# Mutating an antibody Fv against a streptococcal DUF4298 protein

The target was a DUF4298 domain-containing protein from an unclassified Streptococcus: MEVSKLKKLQKMEEAYAAFLPHLEAFSRELEQFQEAYQEYAQLREYYGSEDWWSLSEELSEDYKCGVLSQDRLYNLIQDHDELIADLLELSHRMYRNR

The starting heavy (HC) and light (LC) variable domains, each numbered sequentially: VH: QVQLQESGPGLVAPSQSLSITCTVSGFSLRSNHVNWVRQPPGKGLEWLGMILKFGGTFYNSALKSRLSISKDNSKSQVFLKMNSLHTDDTARYYCAREENSSADYWGQGTTLTVSS VL: DIVLTQSPASLSASVGETVTITCRASGNVGRSFAWYQQKQGKSPQLLVYYASFLADGVPSRFSGSGSGTQYSLKINSLQPEDFGSYYCQHGKGTSGTFGGGTKLEIK

Co-folded model of the target and the binder:
Amino acid sequence: MEVSKLKKLQKMEEAYAAFLPHLEAFSRELEQFQEAYQEYAQLREYYGSEDWWSLSEELSEDYKCGVLSQDRLYNLIQDHDELIADLLELSHRMYRNR
Amino acid sequence: QVQLQESGPGLVAPSQSLSITCTVSGFSLRSNHVNWVRQPPGKGLEWLGMILKFGGTFYNSALKSRLSISKDNSKSQVFLKMNSLHTDDTARYYCAREENSSADYWGQGTTLTVSS
Amino acid sequence: DIVLTQSPASLSASVGETVTITCRASGNVGRSFAWYQQKQGKSPQLLVYYASFLADGVPSRFSGSGSGTQYSLKINSLQPEDFGSYYCQHGKGTSGTFGGGTKLEIK
Repeated sequence: MEVSKLKKLQKMEEAYAAFLPHLEAFSRELEQFQEAYQEYAQLREYYGSEDWWSLSEELSEDYKCGVLSQDRLYNLIQDHDELIADLLELSHRMYRNR
Repeated sequence: QVQLQESGPGLVAPSQSLSITCTVSGFSLRSNHVNWVRQPPGKGLEWLGMILKFGGTFYNSALKSRLSISKDNSKSQVFLKMNSLHTDDTARYYCAREENSSADYWGQGTTLTVSS
Repeated sequence: DIVLTQSPASLSASVGETVTITCRASGNVGRSFAWYQQKQGKSPQLLVYYASFLADGVPSRFSGSGSGTQYSLKINSLQPEDFGSYYCQHGKGTSGTFGGGTKLEIK
């Protein structure tokens, strides 16, 4: 029995043990993300709506916090859109290894 | 056919104010943010600020006290104003449409010379 | 504020060579990273957005890569029309900052 074949088998067992938890965690988080996605869709529609614009102008002179600040929803949408780019790139790589 | 075109005074004396107009076509100012960028002769690009599709503004922190960006959506125009001009404000000034956190279409730029 | 350090500042190369331009950010900018080409006397043009996506009409000999704080633009098999200046930019958060530029000249 070749020692090099057994060494490779051991490396593959280690790789399996290292990878499987990430695959399982990602699948669970993807399901939860999909269930929560309607909340993002509502926020995206609200940003720049008549209500958002009206309240932002009315309150802009002193203090903006929460979803009326220009930064919070802007940054959320930017992070969301970056995630799309990451998912497209990852999916391409995963598809090539199927 | 997205297009942006800057127009400005060309020559301004120090301590006075600059006003540049960016006229856009082929897209709505309600749909995209617009950036302002300048380039001194022989030097690199410097971001000045942007106006969001919904009217908010963000500015380069080093220039914020002297800058004002506004727009008129119905005229498809974005305005850059800069106060207290110095000779080192001499540059070519660009407006550019933002898409995907980047500037995908640029105007041809307009040159400002600040000289007494 | 995040500072971009672009290198090299200038580069001489021959037609047909492969070159790489790098940009290092002083903080994590994620995928909000872009590359522009500017030919002498012209406006900048977008080459790469989201660090690795080619803008429409950009030849496949251009490629962008990187994440976090380290980014690269690679130009394979240089063509005569590729000579000019190149700029990186981050768009993370509510500000945008350009790198200092790289002038690519014919050897």

Every structure and outcome here was computed, and none comes from a measurement.

## HC G56Q and LC F53P

The mutant with HC G56Q and LC F53P scored below the starting design, which remained the incumbent. HC Gly56 had only grazed target Gln70, while LC Phe53 had rested against target Ala85 and Leu88. Proline may have given up that hydrophobic contact, but the mutant could not be placed reliably on the target.

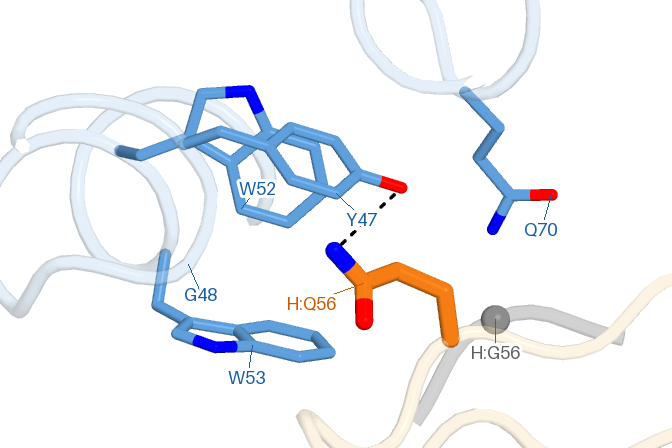
HC G56Q near target Tyr47, Trp53 and Gln70, with the old side chain gray, the new one orange and target residues blue. Only one of the repeated predictions is pictured each time, with dashes for its possible hydrogen bonds; a bond that most other predictions lack is treated as absent in the text.

## HC F58T and LC R31H

Predicted affinity fell sharply with HC F58T and LC R31H. HC Phe58 had packed against target Gln70 and Tyr74. LC Arg31 had lain along target Glu82, Ala85 and Asp86, forming salt bridges to Asp86 and Glu89. No dependable complex emerged, and losing either the ring or the positive charge could have been responsible.

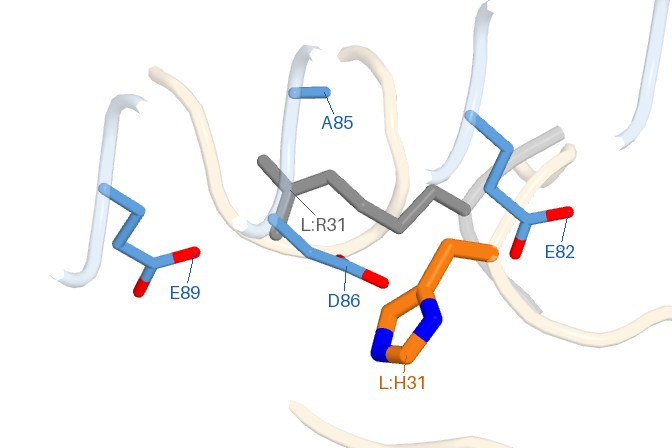
LC R31H beside target Glu82, Ala85, Asp86 and Glu89.

## LC R31Y/G93H

LC R31Y/G93H came out far behind in the prediction, with its binding position uncertain. Tyrosine cannot reproduce arginine's salt bridges. LC Gly93 had hydrogen-bonded to target Gln78 through the backbone, an arrangement that a bulky histidine might have disturbed.

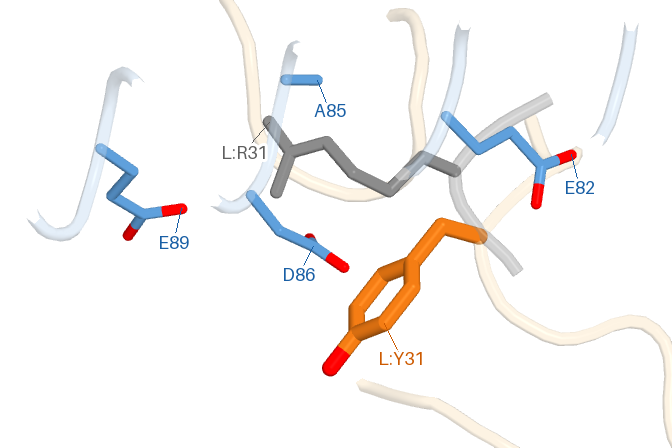
LC R31Y with target Glu82, Ala85, Asp86 and Glu89.

## HC F54M and LC R31Y/F53S

Predicted binding was much weaker for HC F54M with LC R31Y/F53S. HC Phe54 had sat against target Tyr47, Gly48 and Trp53. The mutant gave up that ring, the LC Phe53 ring and the LC Arg31 charge together, so their effects could not be separated. Its own contacts were too uncertain to read.

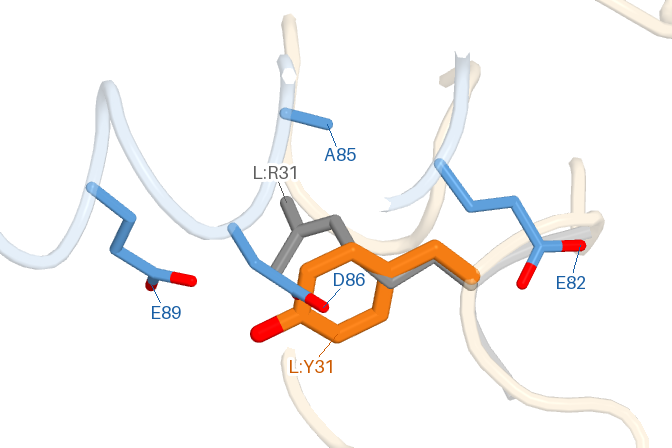
LC R31Y, laid onto the earlier design's pose, near target Glu82, Asp86 and Glu89.

## HC F54I/F58Y and LC T94H

HC F54I/F58Y with LC T94H scored above the starting design and became the incumbent. HC Tyr58 kept the packing against target Gln70 and Tyr74 and added a hydrogen bond to Asp71, as its extra hydroxyl allows. HC Ile54 retained target Tyr47 and Gly48 but, in this model, not Trp53. LC His94 leaned on target Asp71, whereas threonine had touched Tyr74.

Backbone hydrogen bonds also appeared from HC Thr57 to target Gln70 and from LC Gly93 to target Tyr74, while HC Met50 lost contact with that tyrosine. The new hydroxyl plausibly contributed, but the credit belonged to the combination.

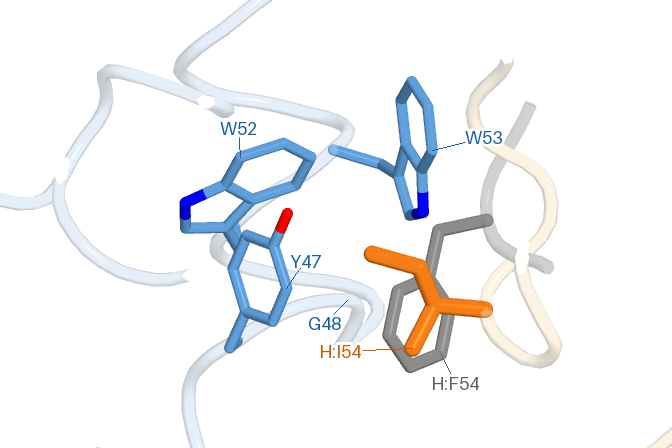
HC F54I beside target Tyr47, Gly48, Trp52 and Trp53.

## LC R31F/S32G

LC R31F/S32G was predicted to weaken binding greatly and yielded no trustworthy complex. It removed both the arginine and a serine that had hydrogen-bonded to target Glu82. A nonpolar ring and a glycine probably offered this acidic stretch of helix little in return.

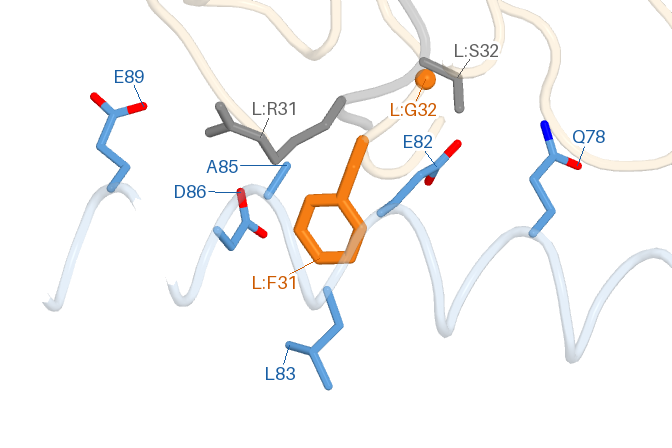
LC R31F/S32G near target Gln78, Glu82, Asp86 and Glu89.

## HC K53E/Y58I

With HC K53E/Y58I, predicted affinity fell. HC Lys53 had sat close to another positive charge, target Arg44. Glutamate removed that repulsion but settled against target Tyr47 without forming a salt bridge. HC Ile58 kept only target Tyr74, losing Gln70 and Asp71, and LC Gly93 lost its bond to target Tyr74. These losses may have outweighed any electrostatic relief.

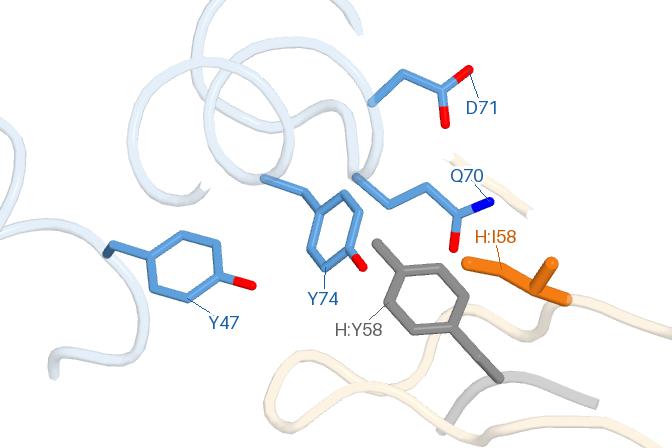
HC Y58I with target Tyr47, Gln70, Asp71 and Tyr74.

## HC Y58R and LC F53H

The pairing of HC Y58R and LC F53H scored far below the incumbent and had no reliable placement. Although target Asp71 was nearby, flexible arginine may have been a poor substitute for tyrosine's flat ring. Histidine also brought more polarity to the position facing target Ala85 and Leu88.

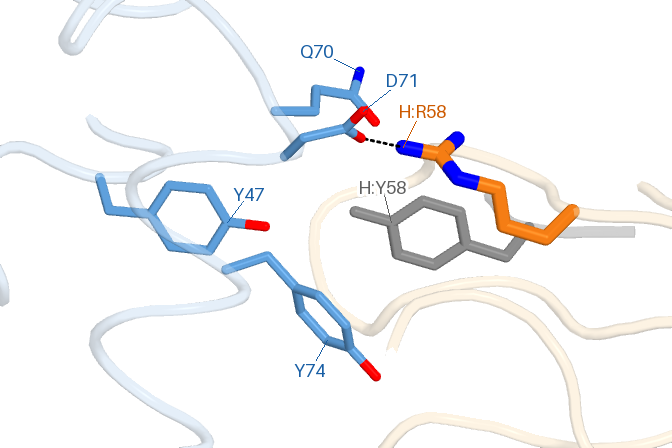
HC Y58R near target Gln70, Asp71 and Tyr74.

## LC G91S/G96W

LC G91S/G96W came out ahead in the prediction, and both mutations were carried forward. LC Ser91 kept glycine's backbone hydrogen bond to target Gln78, and LC position 96 made no consistent target contact before or after. LC Gly93 even lost its bond to target Tyr74, so the contacts did not explain the gain.

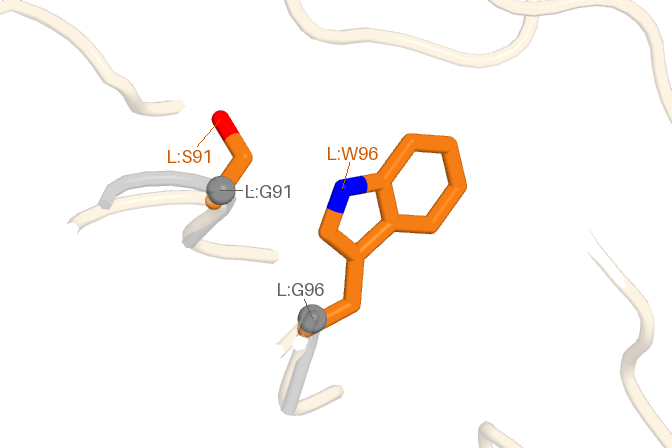
LC G91S/G96W, with no target residue close enough to be drawn.

## HC Y58M

On its own, HC Y58M made predicted binding much weaker. Methionine still touched target Tyr74 but lost the packing against Gln70 and the hydrogen bond to Asp71. LC His94 switched its hydrogen bond from target Asn75 to Asp71. This mutant isolated the value of HC Tyr58, suggesting that hydrophobic bulk alone could not replace its ring and hydroxyl.

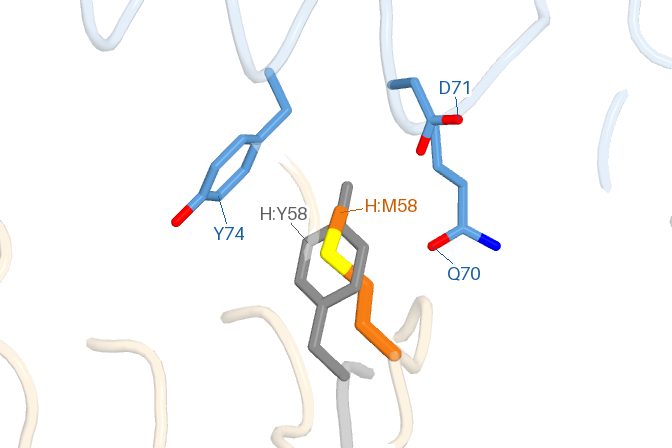
HC Y58M beside target Gln70, Asp71 and Tyr74.

## HC S101Y

Predicted affinity rose with HC S101Y, which joined the incumbent. Serine had made no lasting contact, whereas tyrosine packed against target Gln78 and Asp81 and hydrogen-bonded to the latter. Its greater reach probably explained the gain. Elsewhere, LC Ser32 gained a hydrogen bond to target Gln78, LC Gly93 recovered its bond to target Tyr74, and LC His94 lost its bond to target Asn75.

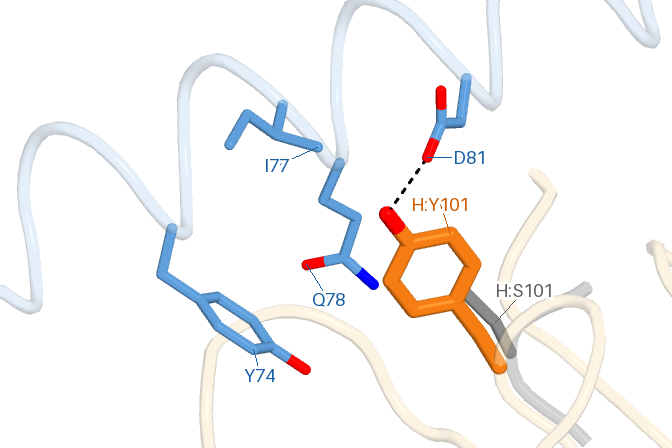
HC S101Y with target Tyr74, Ile77, Gln78 and Asp81.

## HC Y58G and LC S91D

HC Y58G with LC S91D came out far behind in the prediction. Glycine lost all of tyrosine's contacts with target Gln70, Asp71 and Tyr74. LC Asp91 added hydrogen bonds to target Tyr74 and Gln78, but neighboring LC Lys92 lost its salt bridges to target Asp79 and Glu82. The new bonds apparently could not cover those losses.

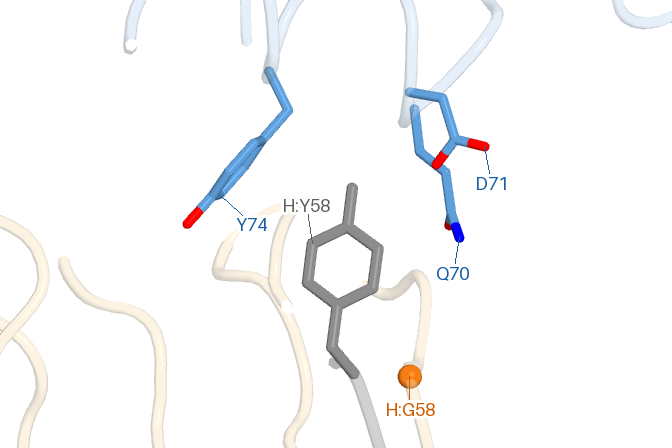
HC Y58G near target Gln70, Asp71 and Tyr74.

## HC K53D/E98V

HC K53D/E98V was predicted to strengthen binding and became the incumbent. HC Asp53 turned the like-charge encounter with target Arg44 into a salt bridge, which the longer glutamate had not done earlier. HC Glu98 had only brushed target Tyr74, and valine made no persistent contact. HC Met50 regained target Tyr74 as LC Gly93 let go of it, and LC His94 bonded to target Asn75 again. The charge reversal offered the simplest explanation, although it was not tested alone.

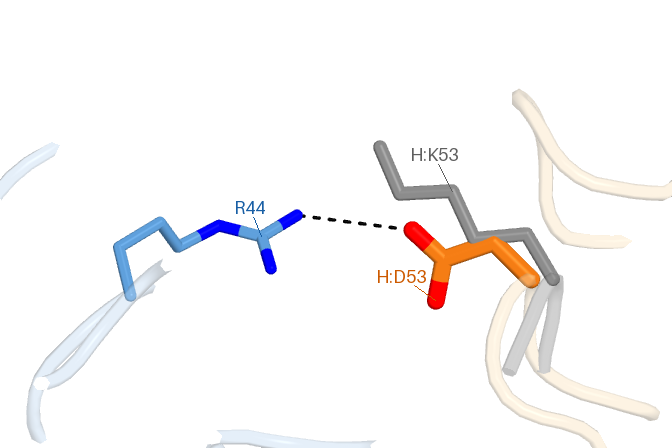
HC K53D beside target Arg44.

## HC L52F/Y101D

The HC L52F/Y101D mutant scored below the incumbent. HC Phe52 touched target Gln70 and Tyr74, just as leucine had. HC Asp101 hydrogen-bonded to target Gln78, but it gave up tyrosine's packing and bond to target Asp81, and put a negative charge near target Glu82. That exchange seemed the likelier cost, though HC Ile54 also lost a contact it had by then made with target Trp53.

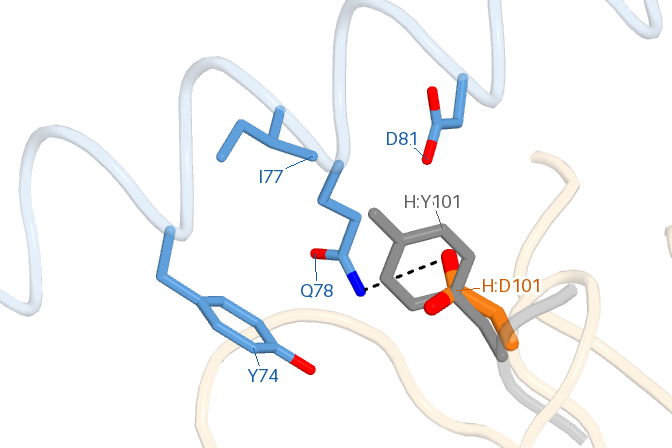
HC Y101D with target Tyr74, Ile77, Gln78 and Asp81.

## HC Y58E and LC F53Y

Predicted binding was weaker with HC Y58E and LC F53Y. HC Glu58 kept a hydrogen bond to target Gln70, but lost the ring's packing and probably repelled target Asp71. LC Tyr53 hydrogen-bonded to the backbone of target Ala85 and Glu89 while losing phenylalanine's contact with Leu88. Its separate effect remained unknown.

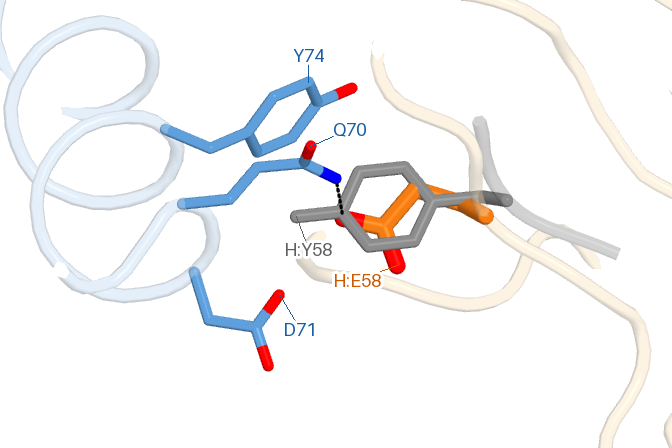
HC Y58E beside target Gln70, Asp71 and Tyr74.

## LC S52R

LC S52R left predicted affinity about level and was not kept. Arginine replaced serine's hydrogen bond to target Glu89 with a salt bridge. Meanwhile, LC Phe53 shifted from target Leu88 to Glu89, and HC Tyr58 lost its hydrogen bond to target Gln70. These changes may have cancelled out.

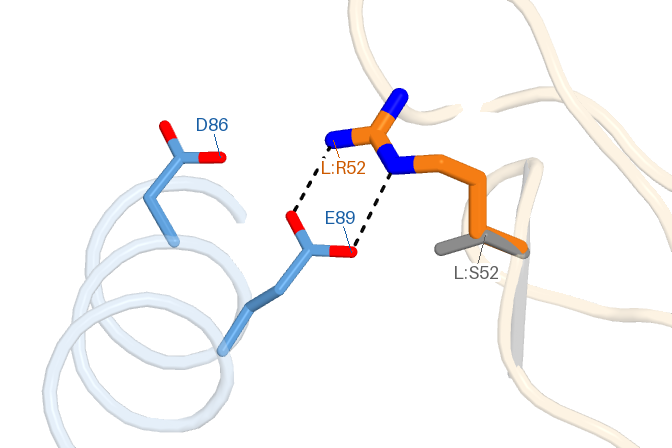
LC S52R near target Asp86 and Glu89.

## The final design: HC K53D/F54I/F58Y/E98V/S101Y and LC G91S/T94H/G96W

The last incumbent was the best design overall, scoring far above the start with a confidently modelled interface.

Its sequence: VH: QVQLQESGPGLVAPSQSLSITCTVSGFSLRSNHVNWVRQPPGKGLEWLGMILDIGGTYYNSALKSRLSISKDNSKSQVFLKMNSLHTDDTARYYCARVENYSADYWGQGTTLTVSS VL: DIVLTQSPASLSASVGETVTITCRASGNVGRSFAWYQQKQGKSPQLLVYYASFLADGVPSRFSGSGSGTQYSLKINSLQPEDFGSYYCQHSKGHSWTFGGGTKLEIK

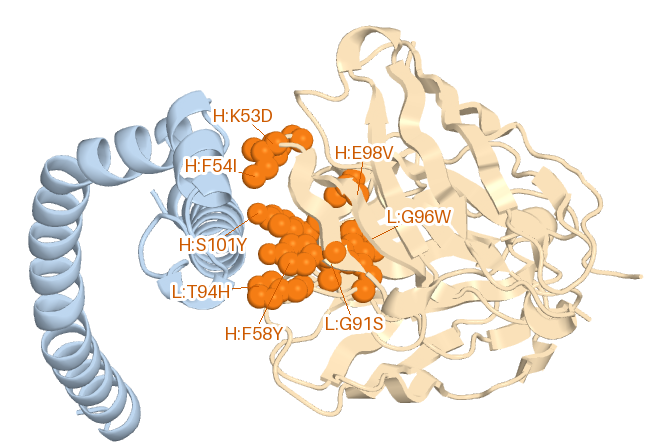
The final complex, with the target pale blue, the binder pale orange and side chains that differ from the start as orange spheres.

## What this target wants from a binder

The predictions most clearly favored tyrosine at HC 58, with its ring against target Gln70 and Tyr74 and a hydrogen bond to Asp71. Every mutant that replaced it fell behind. They also favored tyrosine at HC 101, reaching target Gln78 and Asp81. Aspartate at HC 53, opposite target Arg44, and hydrophobic isoleucine at HC 54, against target Tyr47, Gly48, Trp52 and Trp53, were favored as parts of combinations.

Along the target's acidic helix, the predictions favored keeping positive charges: LC Arg31 for target Asp86 and Glu89, and LC Lys92 for target Asp79 and Glu82. The arginine was only replaced alongside other mutations, and the case for the lysine rested on contacts alone. LC Phe53 covered target Ala85 and Leu88, while LC Ser32, Ser91 and Gly93 hydrogen-bonded to target Gln78.

The predictions argued against a nonaromatic residue at HC 58, an uncharged ring at LC 31, and acidic side chains close to target Asp71 or Glu82.